User: What is the target?

Model: It is the sulfur carrier subunit of molybdopterin synthase from an unclassified Spirochaetota bacterium, possibly just one domain of the protein.

User: The binder is a nanobody. Where on the target does it sit, given these sequences?

Target: MNDSAAGAAGAGLSVSVRYLSAVREQAGKRRDEVRLPSGSTLAAAAEWIRSNRGIEVPGPALMSTLNGHGWAQLPEGTATVLRDGDEIALFPLLSGG

Starting nanobody: QVQLVESGGGLVQAGGSLRLSCAASGRYAEIDIMGWFRQAPGKERDIVAAIVLINGFPYYADSVKGRFTISRDNAKNTVYLQMNSLKPEDTAVYYCNAEYHEDDDFTGGVSWGQGTQVTVSS

Here is the predicted structure of the unmutated complex.
Amino acid sequence: MNDSAAGAAGAGLSVSVRYLSAVREQAGKRRDEVRLPSGSTLAAAAEWIRSNRGIEVPGPALMSTLNGHGWAQLPEGTATVLRDGDEIALFPLLSGG
Amino acid sequence: QVQLVESGGGLVQAGGSLRLSCAASGRYAEIDIMGWFRQAPGKERDIVAAIVLINGFPYYADSVKGRFTISRDNAKNTVYLQMNSLKPEDTAVYYCNAEYHEDDDFTGGVSWGQGTQVTVSS
Repeated sequence: MNDSAAGAAGAGLSVSVRYLSAVREQAGKRRDEVRLPSGSTLAAAAEWIRSNRGIEVPGPALMSTLNGHGWAQLPEGTATVLRDGDEIALFPLLSGG
Repeated sequence: QVQLVESGGGLVQAGGSLRLSCAASGRYAEIDIMGWFRQAPGKERDIVAAIVLINGFPYYADSVKGRFTISRDNAKNTVYLQMNSLKPEDTAVYYCNAEYHEDDDFTGGVSWGQGTQVTVSS
């Protein structure tokens, strides 16, 4: 019995995560290319970022976008289903004080 | 290091419009965020608007929402501030800033322009 079933079911999606401004120092990199299973939601990407970069997203000191749209403005929030080529950007809260 | 060149300030009547420009040049790996701040006499320098260059996500201070629009031209590393319905309280020196990174992963900085005067007369 061939074990390629995991590989065939593993046709996944790729999400680009960009770490901007001071978030780059926290992440230790400019960006990640994150592979996730097909059908993954934004919540899965958030967990990947927390687990792999130690960044709590969403968070009170952090702005987060999906394809240029703030996560708080998405109709389904973190239940939003991701698509191949989606882009997440993380950056500090922009208010100047 | 990023160098910023501001233009577009001047004297305008209340209710009028001005458009500020800020062009970035110099050595850097990436500019992440550009924005506009202003400082009126006797006051702290306050944020007016900012834009995330990779995706165009904008931020506006409450005092300018609906009147000011920030935009970008990434091909020129330039941002614009369209200021409509200007009021005397918008009178200030307006400063462009940029948050950027250099070629190494963790070296970066913030650059400020020299400022441009905007004066709104009644």

Model: The site spans a strand surface bearing Arg18, Leu20, Met63, Thr65 and Phe91, a stretch of helix and loop from Ser21 to Arg30, and the tail around Leu94. Residues are numbered sequentially along each chain, without an antibody scheme. All structures and binding outcomes here are predicted, and none is measured.

User: Call the best design so far the parent. How does changing the nanobody's phenylalanine 57 to serine fare against it?

Model: It fares far worse in the prediction. Phe57, in CDR2, rests against the target's Met63, Thr65 and Phe91, and with serine no reliable complex emerges. A small polar side chain probably leaves that largely nonpolar patch uncovered. The starting design remains the parent.

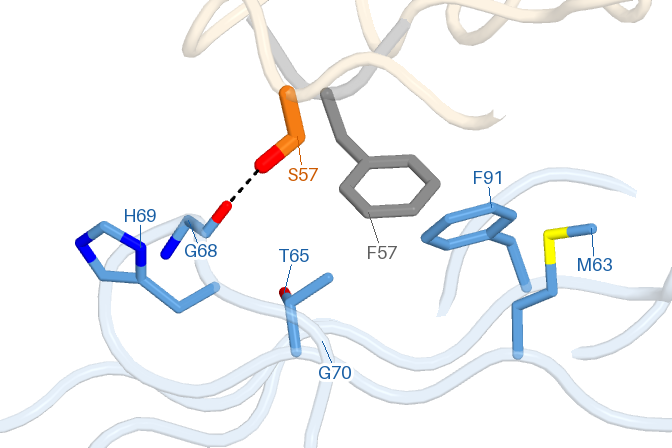
Phenylalanine 57 to serine near the target's Met63, Thr65 and Phe91, with the old side chain gray, the new one orange and target residues blue. The close-ups each come from a single predicted structure, whose polar contacts are dashed; the text goes by what most predictions agree on, which may be fewer bonds.

User: Do threonine 107 to valine and glycine 108 to alanine leave the target bound more firmly?

Model: Yes, more firmly, as modelled, and this variant becomes the parent. Neither CDR3 position had a steady contact before. Now Val107 grazes the target's Glu25 and Ala108 sits against its Ser21.

Nearby, the binder's His101 trades a hydrogen bond to Arg24 for one to the Ser21 backbone. Its Phe106 gains a backbone-to-backbone hydrogen bond with Glu25 and contact with Lys29. The loop seems to seat better, though neither substitution can be credited alone.

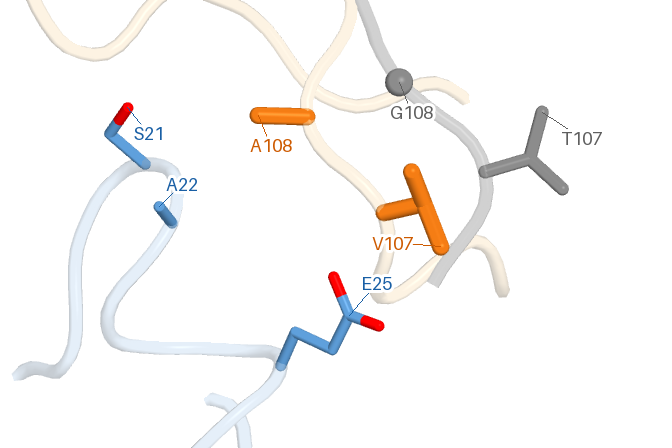
Threonine 107 to valine and glycine 108 to alanine by the target's Ser21, Ala22 and Glu25, with the old binder overlaid on the new pose.

User: Should I expect aspartate 32 to phenylalanine to boost binding?

Model: No, expect a steep decline, with no dependable pose. In CDR1, Asp32 touches the target's Leu20, hydrogen-bonds to the Ser21 backbone and forms a salt bridge with Arg24. A phenyl ring can make neither polar interaction and may be too bulky here.

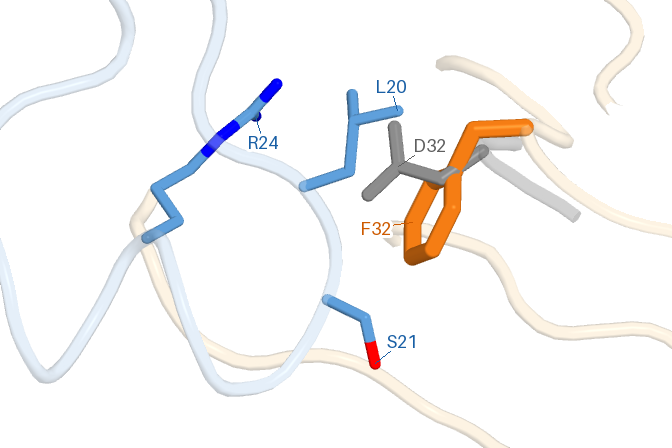
Aspartate 32 to phenylalanine beside the target's Leu20, Ser21 and Arg24.

User: Is phenylalanine 57 to lysine an upgrade?

Model: No, it is a large predicted downgrade, and the binder finds no convincing placement. Lysine is long, but it lacks a flat face and would bring a charge against the target's Met63 and Phe91, where burying it is probably costly.

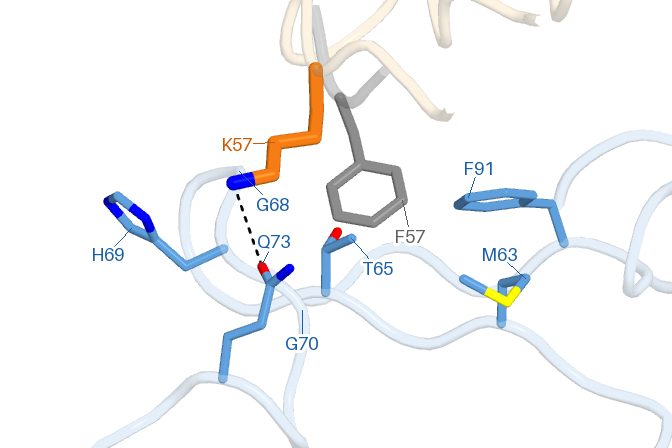
Phenylalanine 57 to lysine near the target's Met63, Thr65 and Phe91.

User: How does alanine 108 to serine compare with the parent?

Model: It is predicted to fare worse. The binder's Ser108 gives up alanine's contact with the target's Ser21 and hydrogen-bonds to Glu25 instead. Meanwhile Asp32 loses its salt bridge to Arg24, His101 its bond to the Ser21 backbone, and Phe106 its backbone bond to Glu25. The new hydrogen bond may pull the loop out of a better arrangement, so alanine stays.

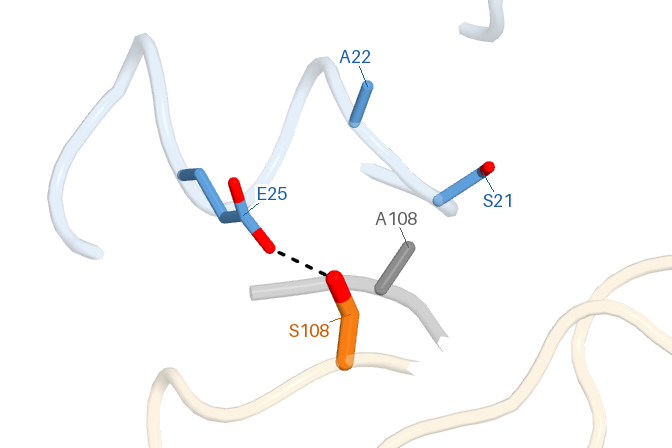
Alanine 108 to serine beside the target's Ser21, Ala22 and Glu25.

User: Is the target held more firmly with glutamate 30 to glutamine plus phenylalanine 57 to leucine?

Model: No, much less firmly by prediction, and the pose becomes uncertain. The binder's Glu30, in CDR1, forms salt bridges with the target's Arg24 and Arg30, which neutral glutamine cannot do. Leucine keeps position 57 hydrophobic but removes the ring. Either loss could be responsible.

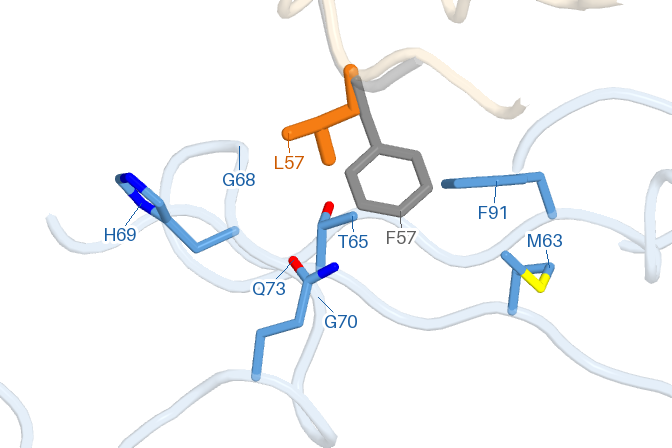
Phenylalanine 57 to leucine near the target's Met63, Thr65 and Phe91, with the variant overlaid on the parent's pose.

User: Would tyrosine 59 to aspartate with glutamate 99 to tyrosine boost binding?

Model: No, expect a decline. Tyr59, in CDR2, lies against the target's Leu94 and Ser95, while aspartate reaches only Leu94. Glu99, in CDR3, hydrogen-bonds to the target's Ser21, which tyrosine merely brushes. The binder's Ala50 picks up Leu94, but Phe106 loses its backbone bond to Glu25. Both substituted positions lose contact, so the blame cannot be assigned.

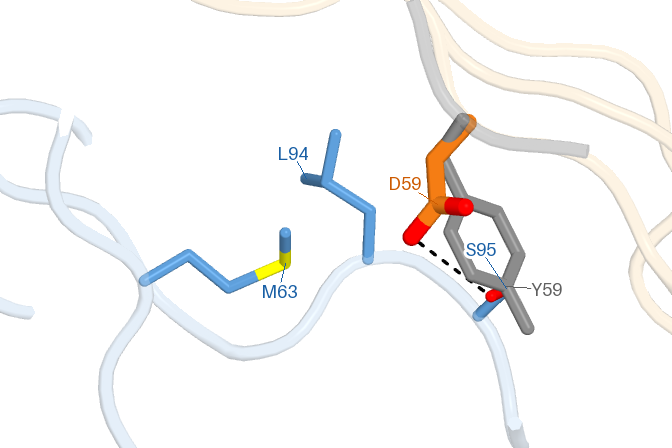
Tyrosine 59 to aspartate near the target's Met63, Leu94 and Ser95.

User: Is isoleucine 33 to methionine an upgrade?

Model: No, it is modelled as a severe downgrade. Ile33, in CDR1, contacts the target's Leu94. Methionine keeps that and also reaches Phe91, while the binder's Tyr59 loses touch with Ser95. These contacts do not explain so large a drop, though the stiffer, branched isoleucine may fit the space better.

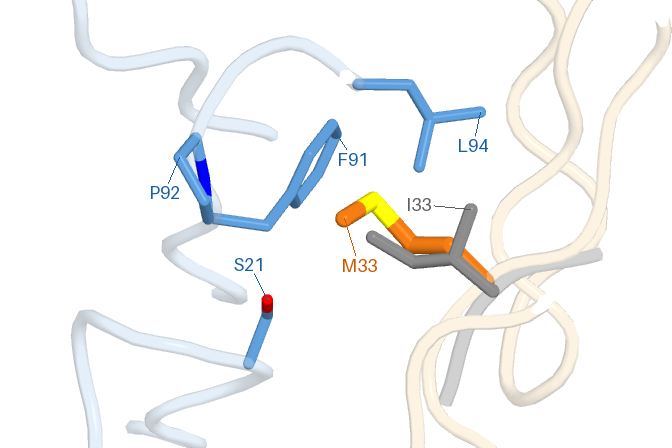
Isoleucine 33 to methionine among the target's Ser21, Phe91, Pro92 and Leu94.

User: How does phenylalanine 57 to serine fare alongside valine 107 to histidine?

Model: Far worse, with no trustworthy complex predicted. The binder's Val107 only skims the target's Glu25, whereas Phe57 covers the patch around Phe91. Serine 57 had the same effect alone in the starting design, so this says little about histidine.

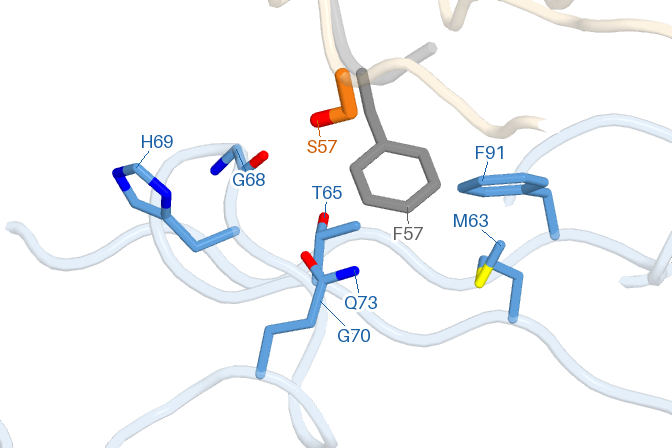
Phenylalanine 57 to serine beside the target's Met63, Thr65 and Phe91.

User: Does phenylalanine 57 to valine give a firmer hold?

Model: No, the predicted hold is far weaker, and no clear pose forms. Valine is nonpolar but probably too short to span the target's Met63, Thr65 and Phe91 as the ring does. Hydrophobicity alone appears insufficient.

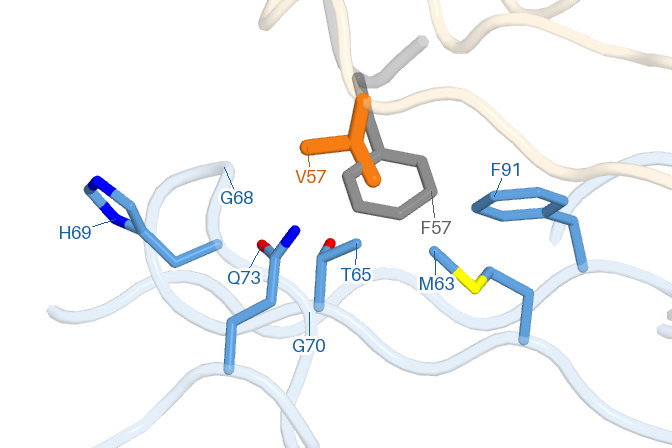
Phenylalanine 57 to valine facing the target's Met63, Thr65 and Phe91.

User: Should I expect a boost from tyrosine 59 to asparagine with histidine 101 to tryptophan?

Model: No, a decline is expected. Asn59 keeps the target's Leu94 but loses Ser95. In CDR3, His101 touches the target's Ser21 and Arg24 and bonds to the Ser21 backbone, whereas tryptophan leaves Ser21 and lies against Arg24 and Arg30.

The binder's Glu30 also loses its salt bridge to Arg24, and Phe106 loses both its Arg24 contact and its backbone bond to Glu25. The larger ring may disturb this polar network, although asparagine could share the blame.

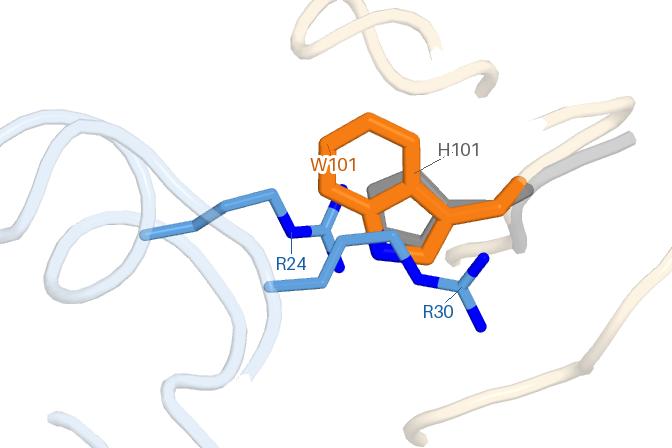
Histidine 101 to tryptophan by the target's Arg24 and Arg30, with the old binder overlaid on the new pose.

User: Is phenylalanine 57 to methionine with phenylalanine 106 to tryptophan an upgrade?

Model: No, it is a major computed downgrade, without a reliable pose. Flexible methionine may cover the target's Phe91 patch less well than a ring. The binder's Phe106 nestles against the target's Arg24, Gly28 and Lys29, where tryptophan might be crowded. The two effects cannot be separated.

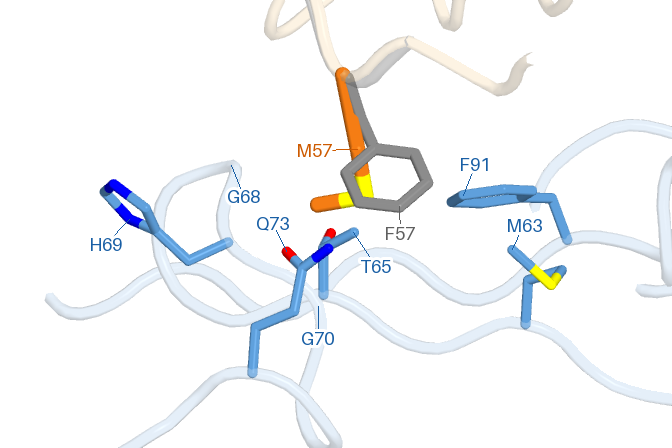
Phenylalanine 57 to methionine near the target's Met63, Thr65 and Phe91, with the variant overlaid on the parent's pose.

User: How do phenylalanine 57 to asparagine and tyrosine 59 to phenylalanine fare together?

Model: Far worse in the model, which cannot place the binder with confidence. Position 59 keeps a ring that could meet the target's Leu94 and Ser95, losing only a hydroxyl. Position 57 becomes small and polar, making it the likelier cause, given the serine result.

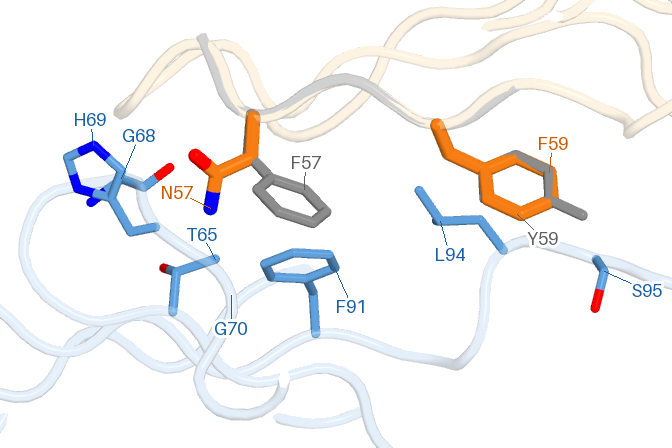
Phenylalanine 57 to asparagine and tyrosine 59 to phenylalanine near the target's Thr65, Phe91, Leu94 and Ser95, overlaid on the parent's pose.

User: Do phenylalanine 57 to leucine and phenylalanine 106 to asparagine bind the target more firmly?

Model: No, predicted binding is much weaker, and the placement is unresolved. Asparagine offers less nonpolar surface to the target's Arg24, Gly28 and Lys29. Leucine again removes the ring from the Phe91 patch. Both leucine 57 variants fare badly, which casts suspicion on it without isolating it.

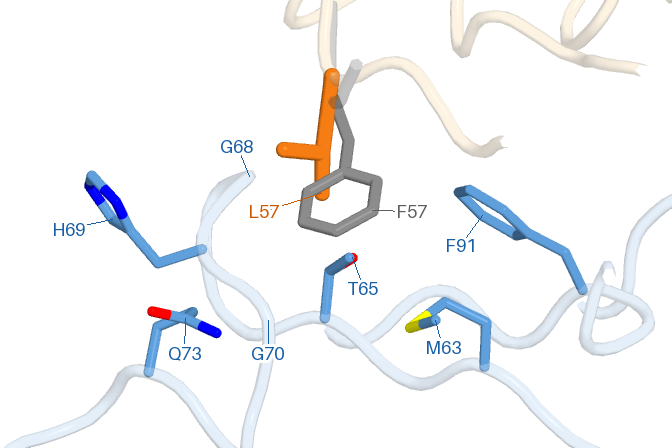
Phenylalanine 57 to leucine beside the target's Met63, Thr65 and Phe91.

User: Would isoleucine 33 to lysine with isoleucine 54 to glutamine boost binding?

Model: No, expect a sharp decline, with no credible pose. The binder's Ile33 meets the target's Leu94, and Ile54, in CDR2, leans on its Arg18 and Leu20. Putting charged or polar groups against these leucines plausibly spoils the packing at either position or both.

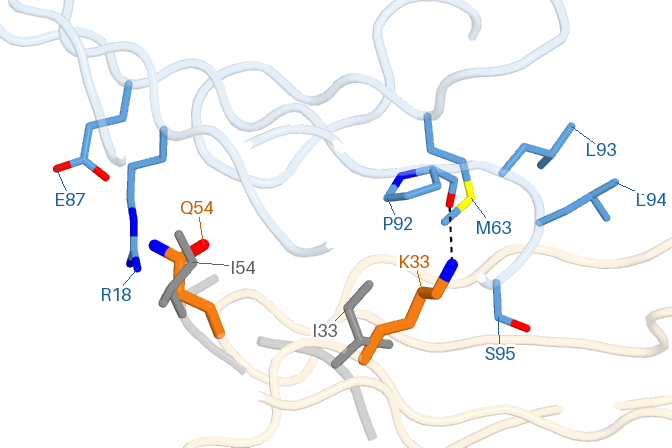
Isoleucine 33 to lysine and isoleucine 54 to glutamine near the target's Arg18, Met63 and Leu94.

User: Is tyrosine 28 to glycine with aspartate 105 to serine an upgrade?

Model: Yes, a predicted upgrade, and it becomes the parent. The binder's position 28, in CDR1, has no steady contact before or after. In CDR3, Asp105 has none in the previous parent, and serine just grazes the target's Arg24. The binder's Ala50 also gains contact with Leu94. These small shifts do not clearly explain the gain, and neither substitution is tested alone.

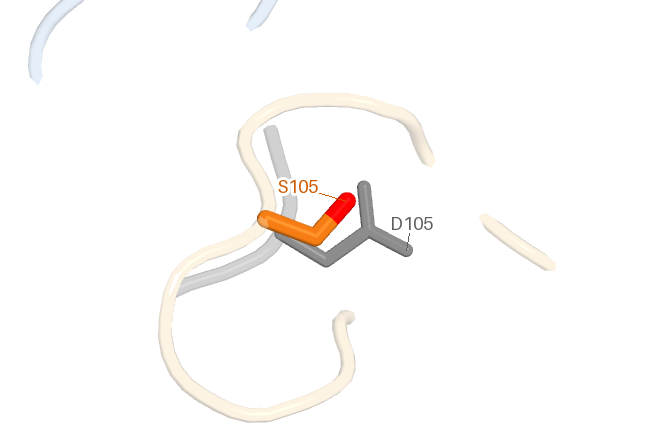
Aspartate 105 to serine, with no target residue close enough to be drawn.

User: How does phenylalanine 106 to leucine fare against that parent?

Model: It is predicted to fare better and is carried forward. Leucine keeps the contacts with the target's Arg24, Gly28 and Lys29, along with the backbone bond to Glu25. The unchanged contacts leave the gain unexplained, though a smaller hydrophobic side chain may settle more easily there.

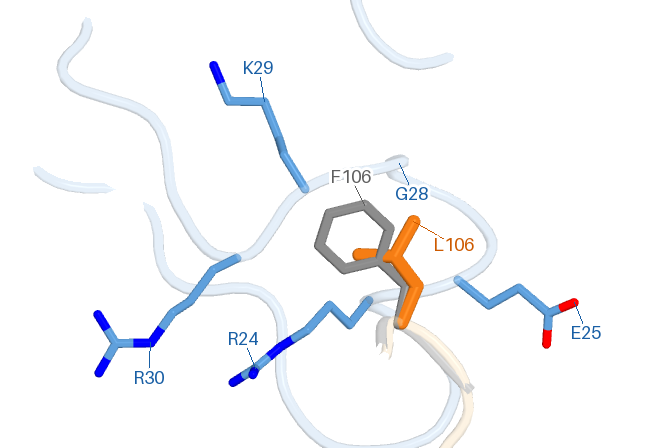
Phenylalanine 106 to leucine among the target's Arg24, Glu25, Gly28, Lys29 and Arg30.

User: Which design is best overall?

Model: That last variant, which is predicted to bind far better than the start and has a confidently modelled interface. It carries tyrosine 28 to glycine, aspartate 105 to serine, phenylalanine 106 to leucine, threonine 107 to valine and glycine 108 to alanine.

Its sequence is: QVQLVESGGGLVQAGGSLRLSCAASGRGAEIDIMGWFRQAPGKERDIVAAIVLINGFPYYADSVKGRFTISRDNAKNTVYLQMNSLKPEDTAVYYCNAEYHEDDSLVAGVSWGQGTQVTVSS

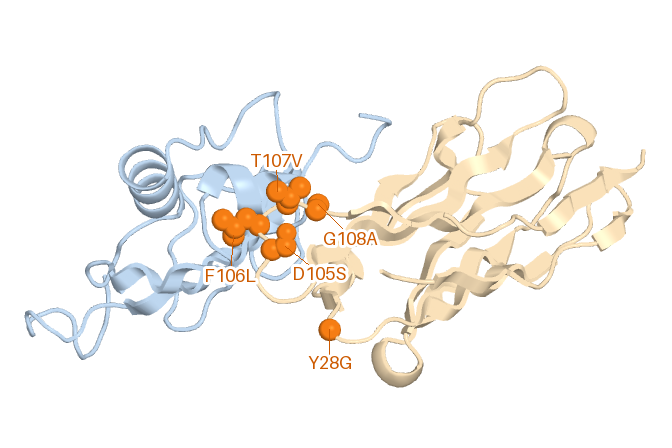
The whole final complex, with the target pale blue, the binder pale orange and side chains that differ from the start as orange spheres.

User: What does this target want from a binder?

Model: The predictions favor phenylalanine at binder position 57, covering the target's Met63, Thr65 and Phe91, since every variant replacing it loses a reliable pose. Around it they favor Ile33 and Tyr59 against the target's Leu94, and Ile54 against its Arg18 and Leu20.

On the polar side, they favor the binder's acidic Glu30 and Asp32 facing the target's Arg24, with Glu99 and His101 hydrogen-bonding to Ser21. The evidence for positions 30, 54, 59, 99 and 101 comes only from paired substitutions. In CDR3, modest nonpolar side chains suit the target's helix and neighboring loops: Leu106, Val107 and Ala108.

The predictions argue against removing the ring at 57, or placing phenylalanine at 32, methionine at 33 or serine at 108. As those last two show, a new contact can come with weaker predicted binding.